# Side-chain variants of a minibinder against a Streptomyces anti-sigma factor antagonist

The target is an anti-sigma factor antagonist from Streptomyces.

Target sequence: MAAEDAPEAEAAGTEHRGPHVVRVSGEMDLDHAGALRETLAAALARAPEGAEIIVDLRNSSFCDSAGLNTLLDARRQAVRTGHVLRLAAPSHQLLRLLELTGSGGSFPLDATVPG

Starting binder sequence: PNPKMVKKIKKLFRKARKKGDVDEEIVEEFKKVGSIKEFKKFLKEVLKFAPDEEQKEKILEKLESTDDPKAIFKLILAFSGLIDRMFP

Predicted starting complex, target first:
Amino acid sequence: MAAEDAPEAEAAGTEHRGPHVVRVSGEMDLDHAGALRETLAAALARAPEGAEIIVDLRNSSFCDSAGLNTLLDARRQAVRTGHVLRLAAPSHQLLRLLELTGSGGSFPLDATVPG
Amino acid sequence: PNPKMVKKIKKLFRKARKKGDVDEEIVEEFKKVGSIKEFKKFLKEVLKFAPDEEQKEKILEKLESTDDPKAIFKLILAFSGLIDRMFP
Repeated sequence: MAAEDAPEAEAAGTEHRGPHVVRVSGEMDLDHAGALRETLAAALARAPEGAEIIVDLRNSSFCDSAGLNTLLDARRQAVRTGHVLRLAAPSHQLLRLLELTGSGGSFPLDATVPG
Repeated sequence: PNPKMVKKIKKLFRKARKKGDVDEEIVEEFKKVGSIKEFKKFLKEVLKFAPDEEQKEKILEKLESTDDPKAIFKLILAFSGLIDRMFP
């Protein structure tokens, strides 16, 4: 499932906006990695300097190594462009995958989606 | 790898994806699919096609450190997309 972009932080004429929320519905796996990558790249490109991007995982119950690598690539892109990529409401399964792959410290985590 | 074993493992992937977790029902079904030795051999063959060498080494280390079926299934599940591509 392709990630959906949240319609917030549309304050006209400001250099700083609130967090941008990218809603992911469905699986983050090999088949969906391309669409996820494009969605996250677009969100980062639109984000004002210093903005946080929140990946809302409330409706994404599964992630495999390809999905994880897509998230990690987006994190690296965020760092290069001065942004923070946060994961909100990660499934228990994703938390285990992060641990298994040694990526447990790679993302700030929120138990719930802000706002 | 045994085609029947792979088909059964893939069925368990679908259950795990739907539940968003690996519960005891999945683990009990997994234990009936094959032996721990067969599962480790299977994952080692799959890992030959995984692109990230550092990730592969961490997974292999964890695989060799356990005989717990739940842990082994979680390791196999991490490569479900690759497995689906290798064994359509």

All structures and changes in binding described here are computed, not measured.

1. The first trial mutates R to N at position 17, in binder helix 1, where arginine forms a salt bridge with target E27 and rests against target F62. The predicted consequence is weakened binding. Asparagine cannot be placed with confidence, but is probably too short and lacks the charge to replace arginine. The starting design remains the template, meaning the best design so far.

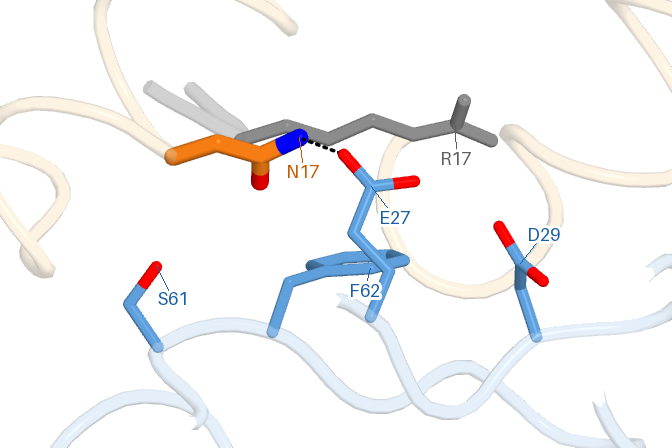
R to N at position 17 near target E27 and F62, with the old side chain gray, the new one orange and target residues blue. Only one of the repeated predictions is pictured each time, with dashes for its possible hydrogen bonds; some don't hold up in repeat predictions, and the text doesn't count them.

2. The mutation I to L at position 59 alters a helix 4 residue that only grazes target L100. Placed in the template, it shifts predicted binding unfavorably and is dropped. The leucine's placement is uncertain, so contacts do not explain the loss.

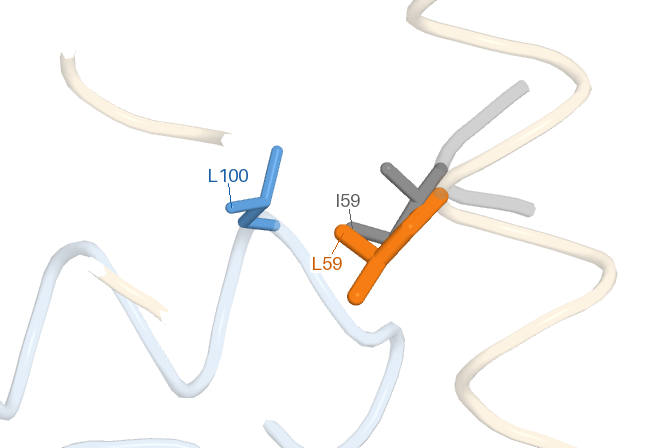
I to L at position 59, with target L100.

3. In helix 5, K to E at position 74 replaces a lysine lying near the likewise positive target R96. With glutamate in place, the binder is predicted to outperform the template by a wide margin, and becomes the new template. Binder E74 forms a salt bridge with target R96 and lies against target L100. Turning repulsion into attraction probably outweighs the contacts lost by binder Q55 and G81.

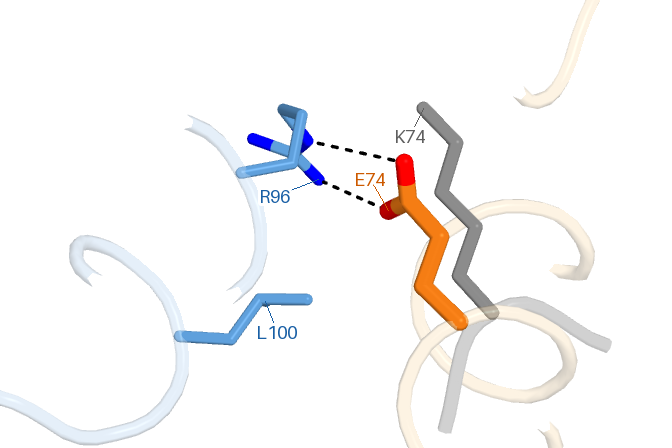
K to E at position 74, with target R96 and L100.

4. The mutation K to L at position 58 removes a helix 4 lysine that lightly touches target T101 and G102. Swapped into the template, it does not appreciably alter computed binding and is not kept. Leucine merely brushes target T101, suggesting that this position is too peripheral to reward a hydrophobic side chain.

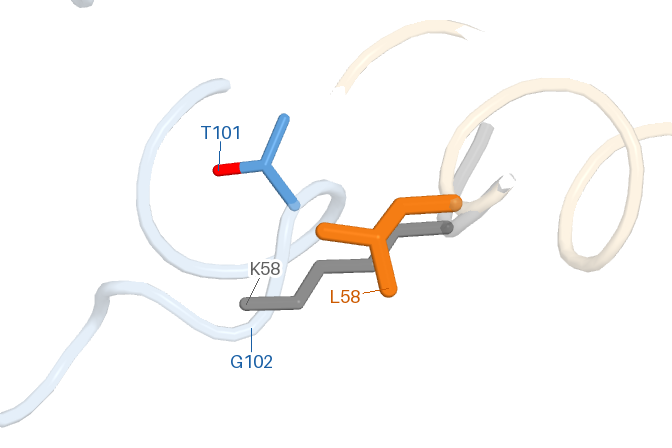
K to L at position 58, with target T101 and G102.

5. Also in helix 4, Q to H at position 55 replaces a glutamine hydrogen-bonded to target N69. The variant is expected to be about as able to bind as the template, which stands. Histidine meets target L72 and T101, while binder E53 takes up a bond to target N69 and binder E54 nears the like-charged target D73. These gains and costs may cancel.

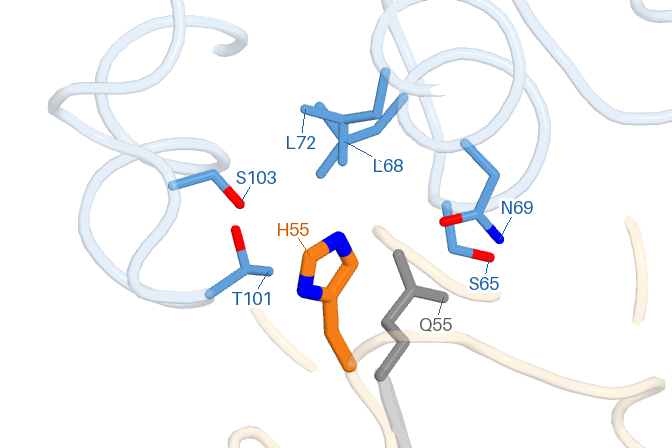
Q to H at position 55, with target N69, L72 and T101.

6. The mutation E to W at position 74 replaces the glutamate that pairs with target R96 and touches target L100. The modelled consequence is weaker binding, so glutamate stays. Tryptophan lies against target Q93, R96 and L100 but forms no salt bridge, which suggests that complementary charge matters more here than added surface.

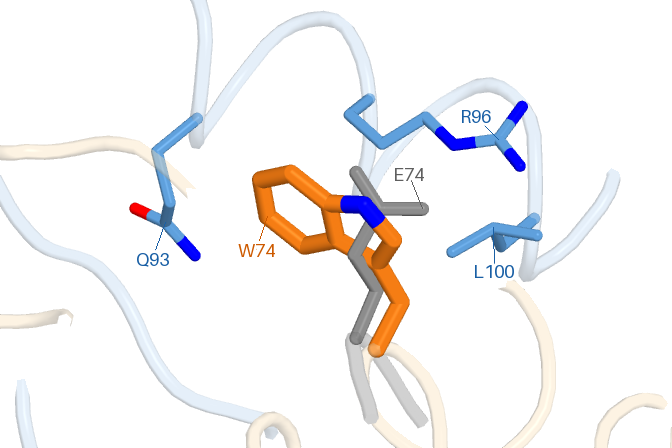
E to W at position 74, with target Q93, R96 and L100.

7. This trial combines D to Q at position 21, a loop residue resting against target H92, with Q to H at position 55, the partner of target N69. Placed in the template, the pair leaves predicted binding about where it was and is not retained. Binder Q21 skims target H92 and Q93, while binder H55 hydrogen-bonds to target S65 and touches target L68, N69 and T101. Binder A78 loses a bond to target S65, perhaps offsetting these gains.

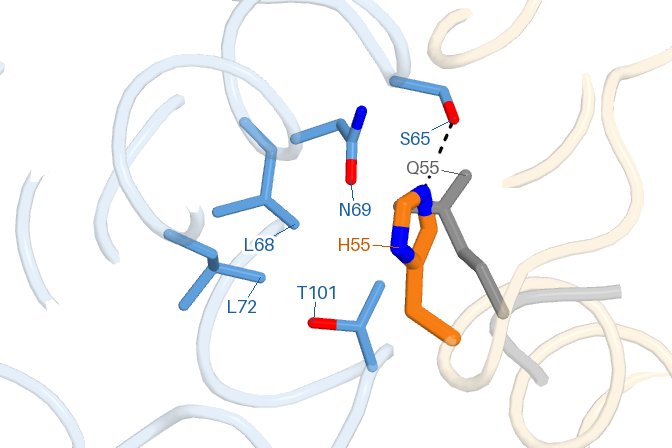
Q to H at position 55, with target S65, L68, N69 and T101.

8. Here Q to L at position 55 accompanies A to T at position 71. The glutamine bonds to target N69, and the alanine scarcely reaches target R96 and L100. With both in place, the binder outperforms the template in the prediction, and both are carried forward. Binder L55 settles against target S65 and T101, while binder T71 remains marginal. Hydrogen bonds appear from binder D52 to target N69 and from the binder G81 backbone to target D64. Leucine packing is a plausible cause, but neither mutation is tested alone.

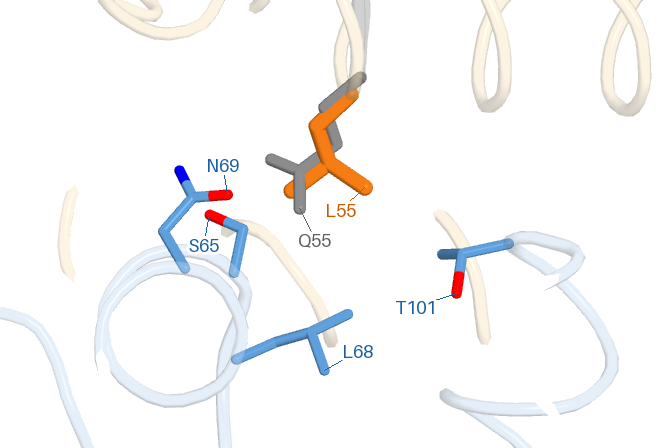
Q to L at position 55, with target S65, N69 and T101.

9. The mutations L to S at position 55 and E to L at position 74 replace, respectively, the leucine against target S65 and T101 and the glutamate paired with target R96. Swapped into the template, they impair computed binding and are discarded. Binder S55 hydrogen-bonds to target S65 and N69, and binder L74 still touches target R96 and L100. Losing the salt bridge probably hurts, as in trial 6, although the serine may also contribute.

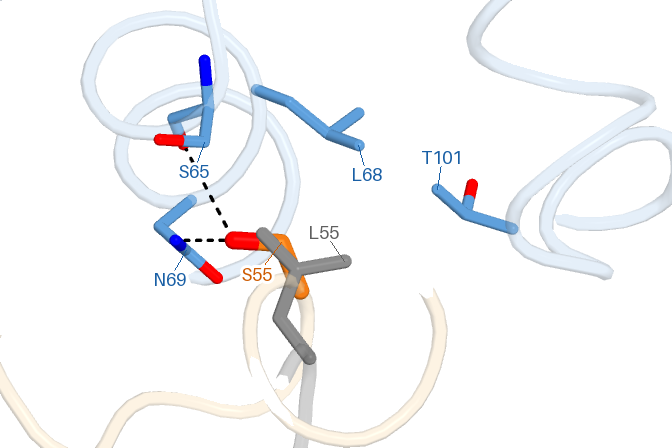
L to S at position 55, with target S65, N69 and T101.

10. In helix 5, L to A at position 77 is paired with A to L at position 78. Binder L77 leans on target F62, and the binder A78 backbone hydrogen-bonds to target S65. The variant is expected to be far less able to bind, and is rejected. Binder A77 hardly reaches target F62, while binder L78 keeps the backbone bonds and presses against target D64, S65 and L97. Lost hydrophobic contact, crowding or both may be responsible.

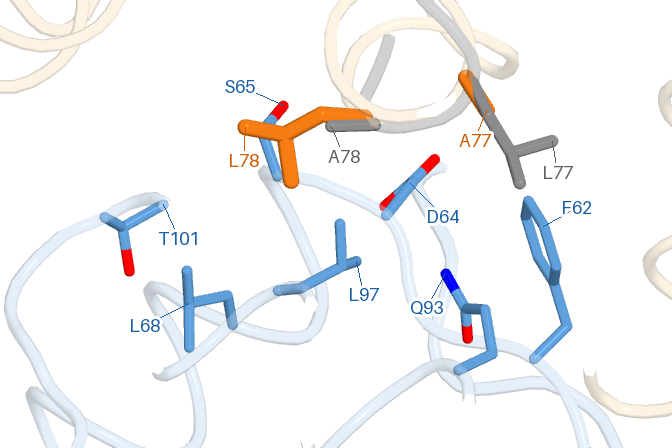
L to A at position 77 and A to L at position 78, with target F62, D64, S65 and L97.

11. The mutation D to N at position 52 neutralizes a loop residue that touches and hydrogen-bonds to target N69. The predicted consequence is essentially preserved binding, and the template is unchanged. Asparagine makes the same contacts, so the charge appears dispensable.

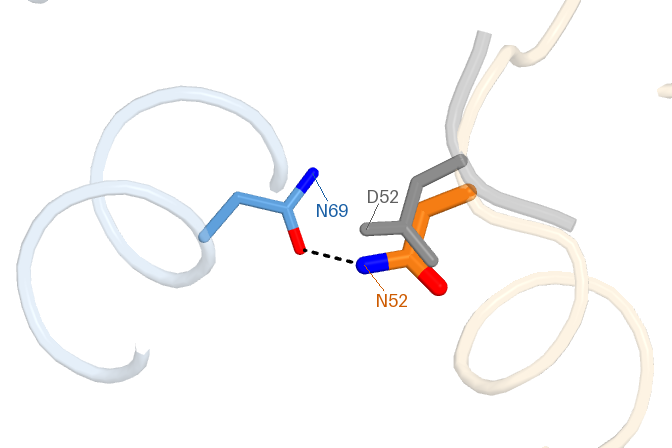
D to N at position 52, with target N69.

12. The mutation R to K at position 17 replaces the arginine that pairs with target E27, touches target F62 and makes a backbone hydrogen bond with target S61. Placed in the template, it leaves modelled binding roughly where it was, and arginine is retained. Lysine keeps these partners, including the salt bridge. Together with trial 1, this suggests that a long, positive side chain suits the site.

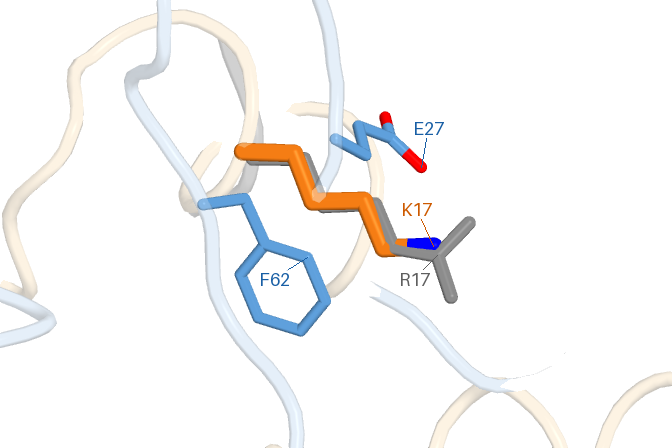
R to K at position 17, with target E27 and F62.

13. This trial introduces S to K at position 65 and G to K at position 81. Binder S65, in helix 4, has no persistent target contact, whereas the binder G81 backbone, in helix 5, bonds to target D64. With both lysines in place, the binder is predicted to roughly match the template, and neither is kept. Binder K65 remains unengaged, and binder K81 forms salt bridges with target E27, D29 and D31. Binder R17 loses its bridge to target E27, so charge pairing may simply be redistributed.

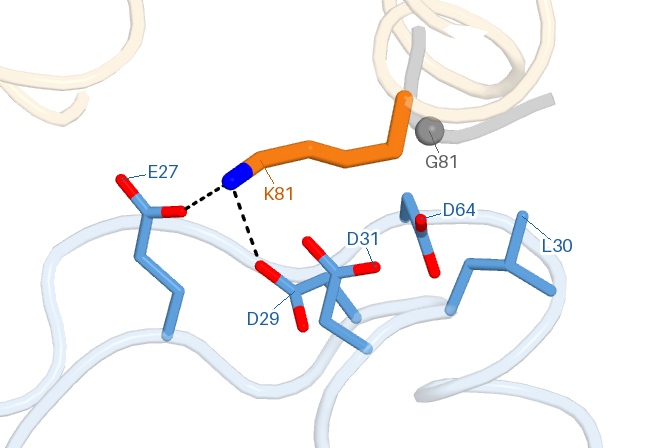
G to K at position 81, with target E27, D29, D31 and D64.

14. Here D to P at position 21, beside target H92, joins L to A at position 55, against target S65 and T101. Swapped into the template, the pair impairs predicted binding and is set aside. Proline only brushes target H92, and the neighboring binder G20 loses its backbone bond to target Q93. Alanine contacts target S65, L68 and N69 but no longer T101. Either an altered loop or the smaller side chain could account for the loss.

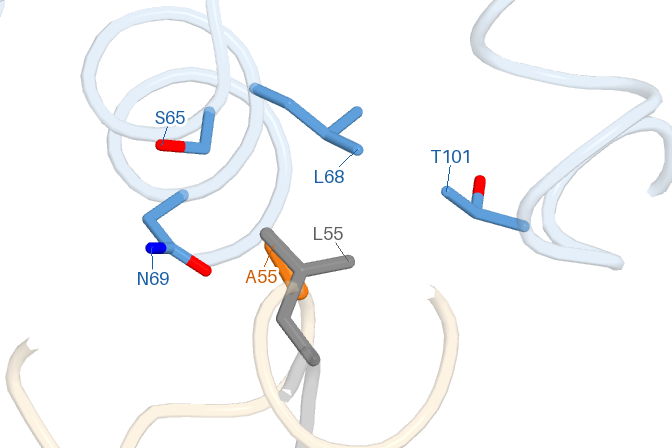
L to A at position 55, with target S65, L68, N69 and T101.

15. In helix 5, T to W at position 71 is combined with S to W at position 80. The threonine grazes target R96 and L100, and the serine grazes target F62 and D64. The variant is expected to be much less able to bind, and the template stands. Binder W71 meets target L100 and binder W80 meets target F62, while binder R17 loses its packing against target E27. The rings may be too bulky, though the contacts alone do not explain so large a loss.

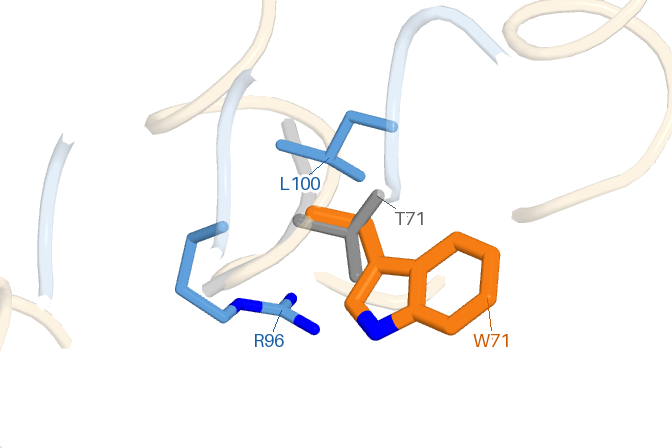
T to W at position 71, with target R96 and L100.

16. The mutation A to Y at position 78 enlarges the residue whose backbone bonds to target S65. The computed consequence is greatly weakened binding, and alanine stays. Tyrosine keeps those bonds and reaches target L97, but binder D52 loses its bond to target N69. Consistent with trial 10, helix 5 probably lies too close to the target here to accommodate a large side chain.

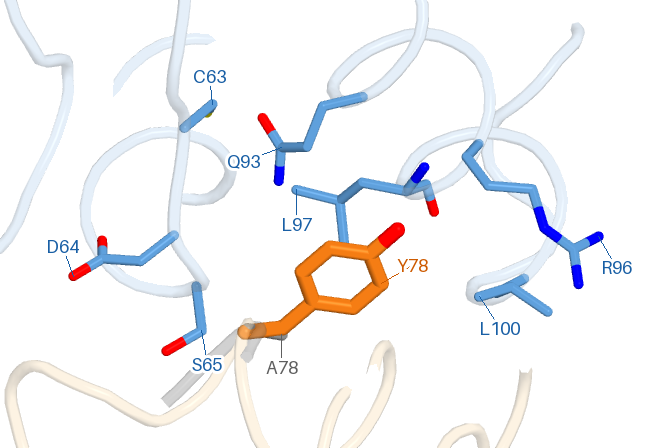
A to Y at position 78, with target S65 and L97.

The best design overall carries Q to L at position 55, A to T at position 71 and K to E at position 74. It is predicted to bind far better than the starting design, and its interface is modelled with confidence.

Final binder sequence: PNPKMVKKIKKLFRKARKKGDVDEEIVEEFKKVGSIKEFKKFLKEVLKFAPDEELKEKILEKLESTDDPKTIFELILAFSGLIDRMFP

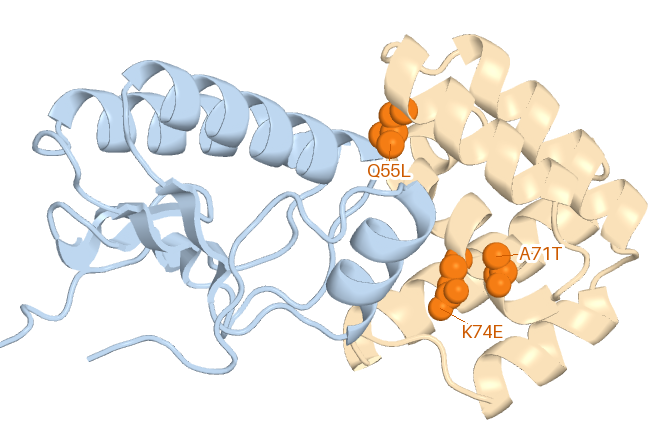
The final complex, with the target pale blue, the binder pale orange and the side chains that differ from the start as orange spheres.

The predictions favor an interface centered on binder helix 5. Position 74 is best served by an acidic side chain facing target R96, and position 78 by a small one where the backbone bonds to target S65. Hydrophobic binder residues L75, L77 and F79 cover target L100, F62 and S65, respectively, and binder R85 pairs with target D31, although none of these is varied alone.

Outside this helix, the predictions favor a long, positive residue at binder position 17, beside target E27 and F62, and isoleucine over leucine at position 59. Position 52 accepts aspartate or asparagine as a partner for target N69, and leucine appears to suit position 55, on evidence from paired mutations. The predictions argue against lysine or a neutral residue at position 74, a short neutral residue at 17, bulk at 78, and tryptophans at 71 and 80 together.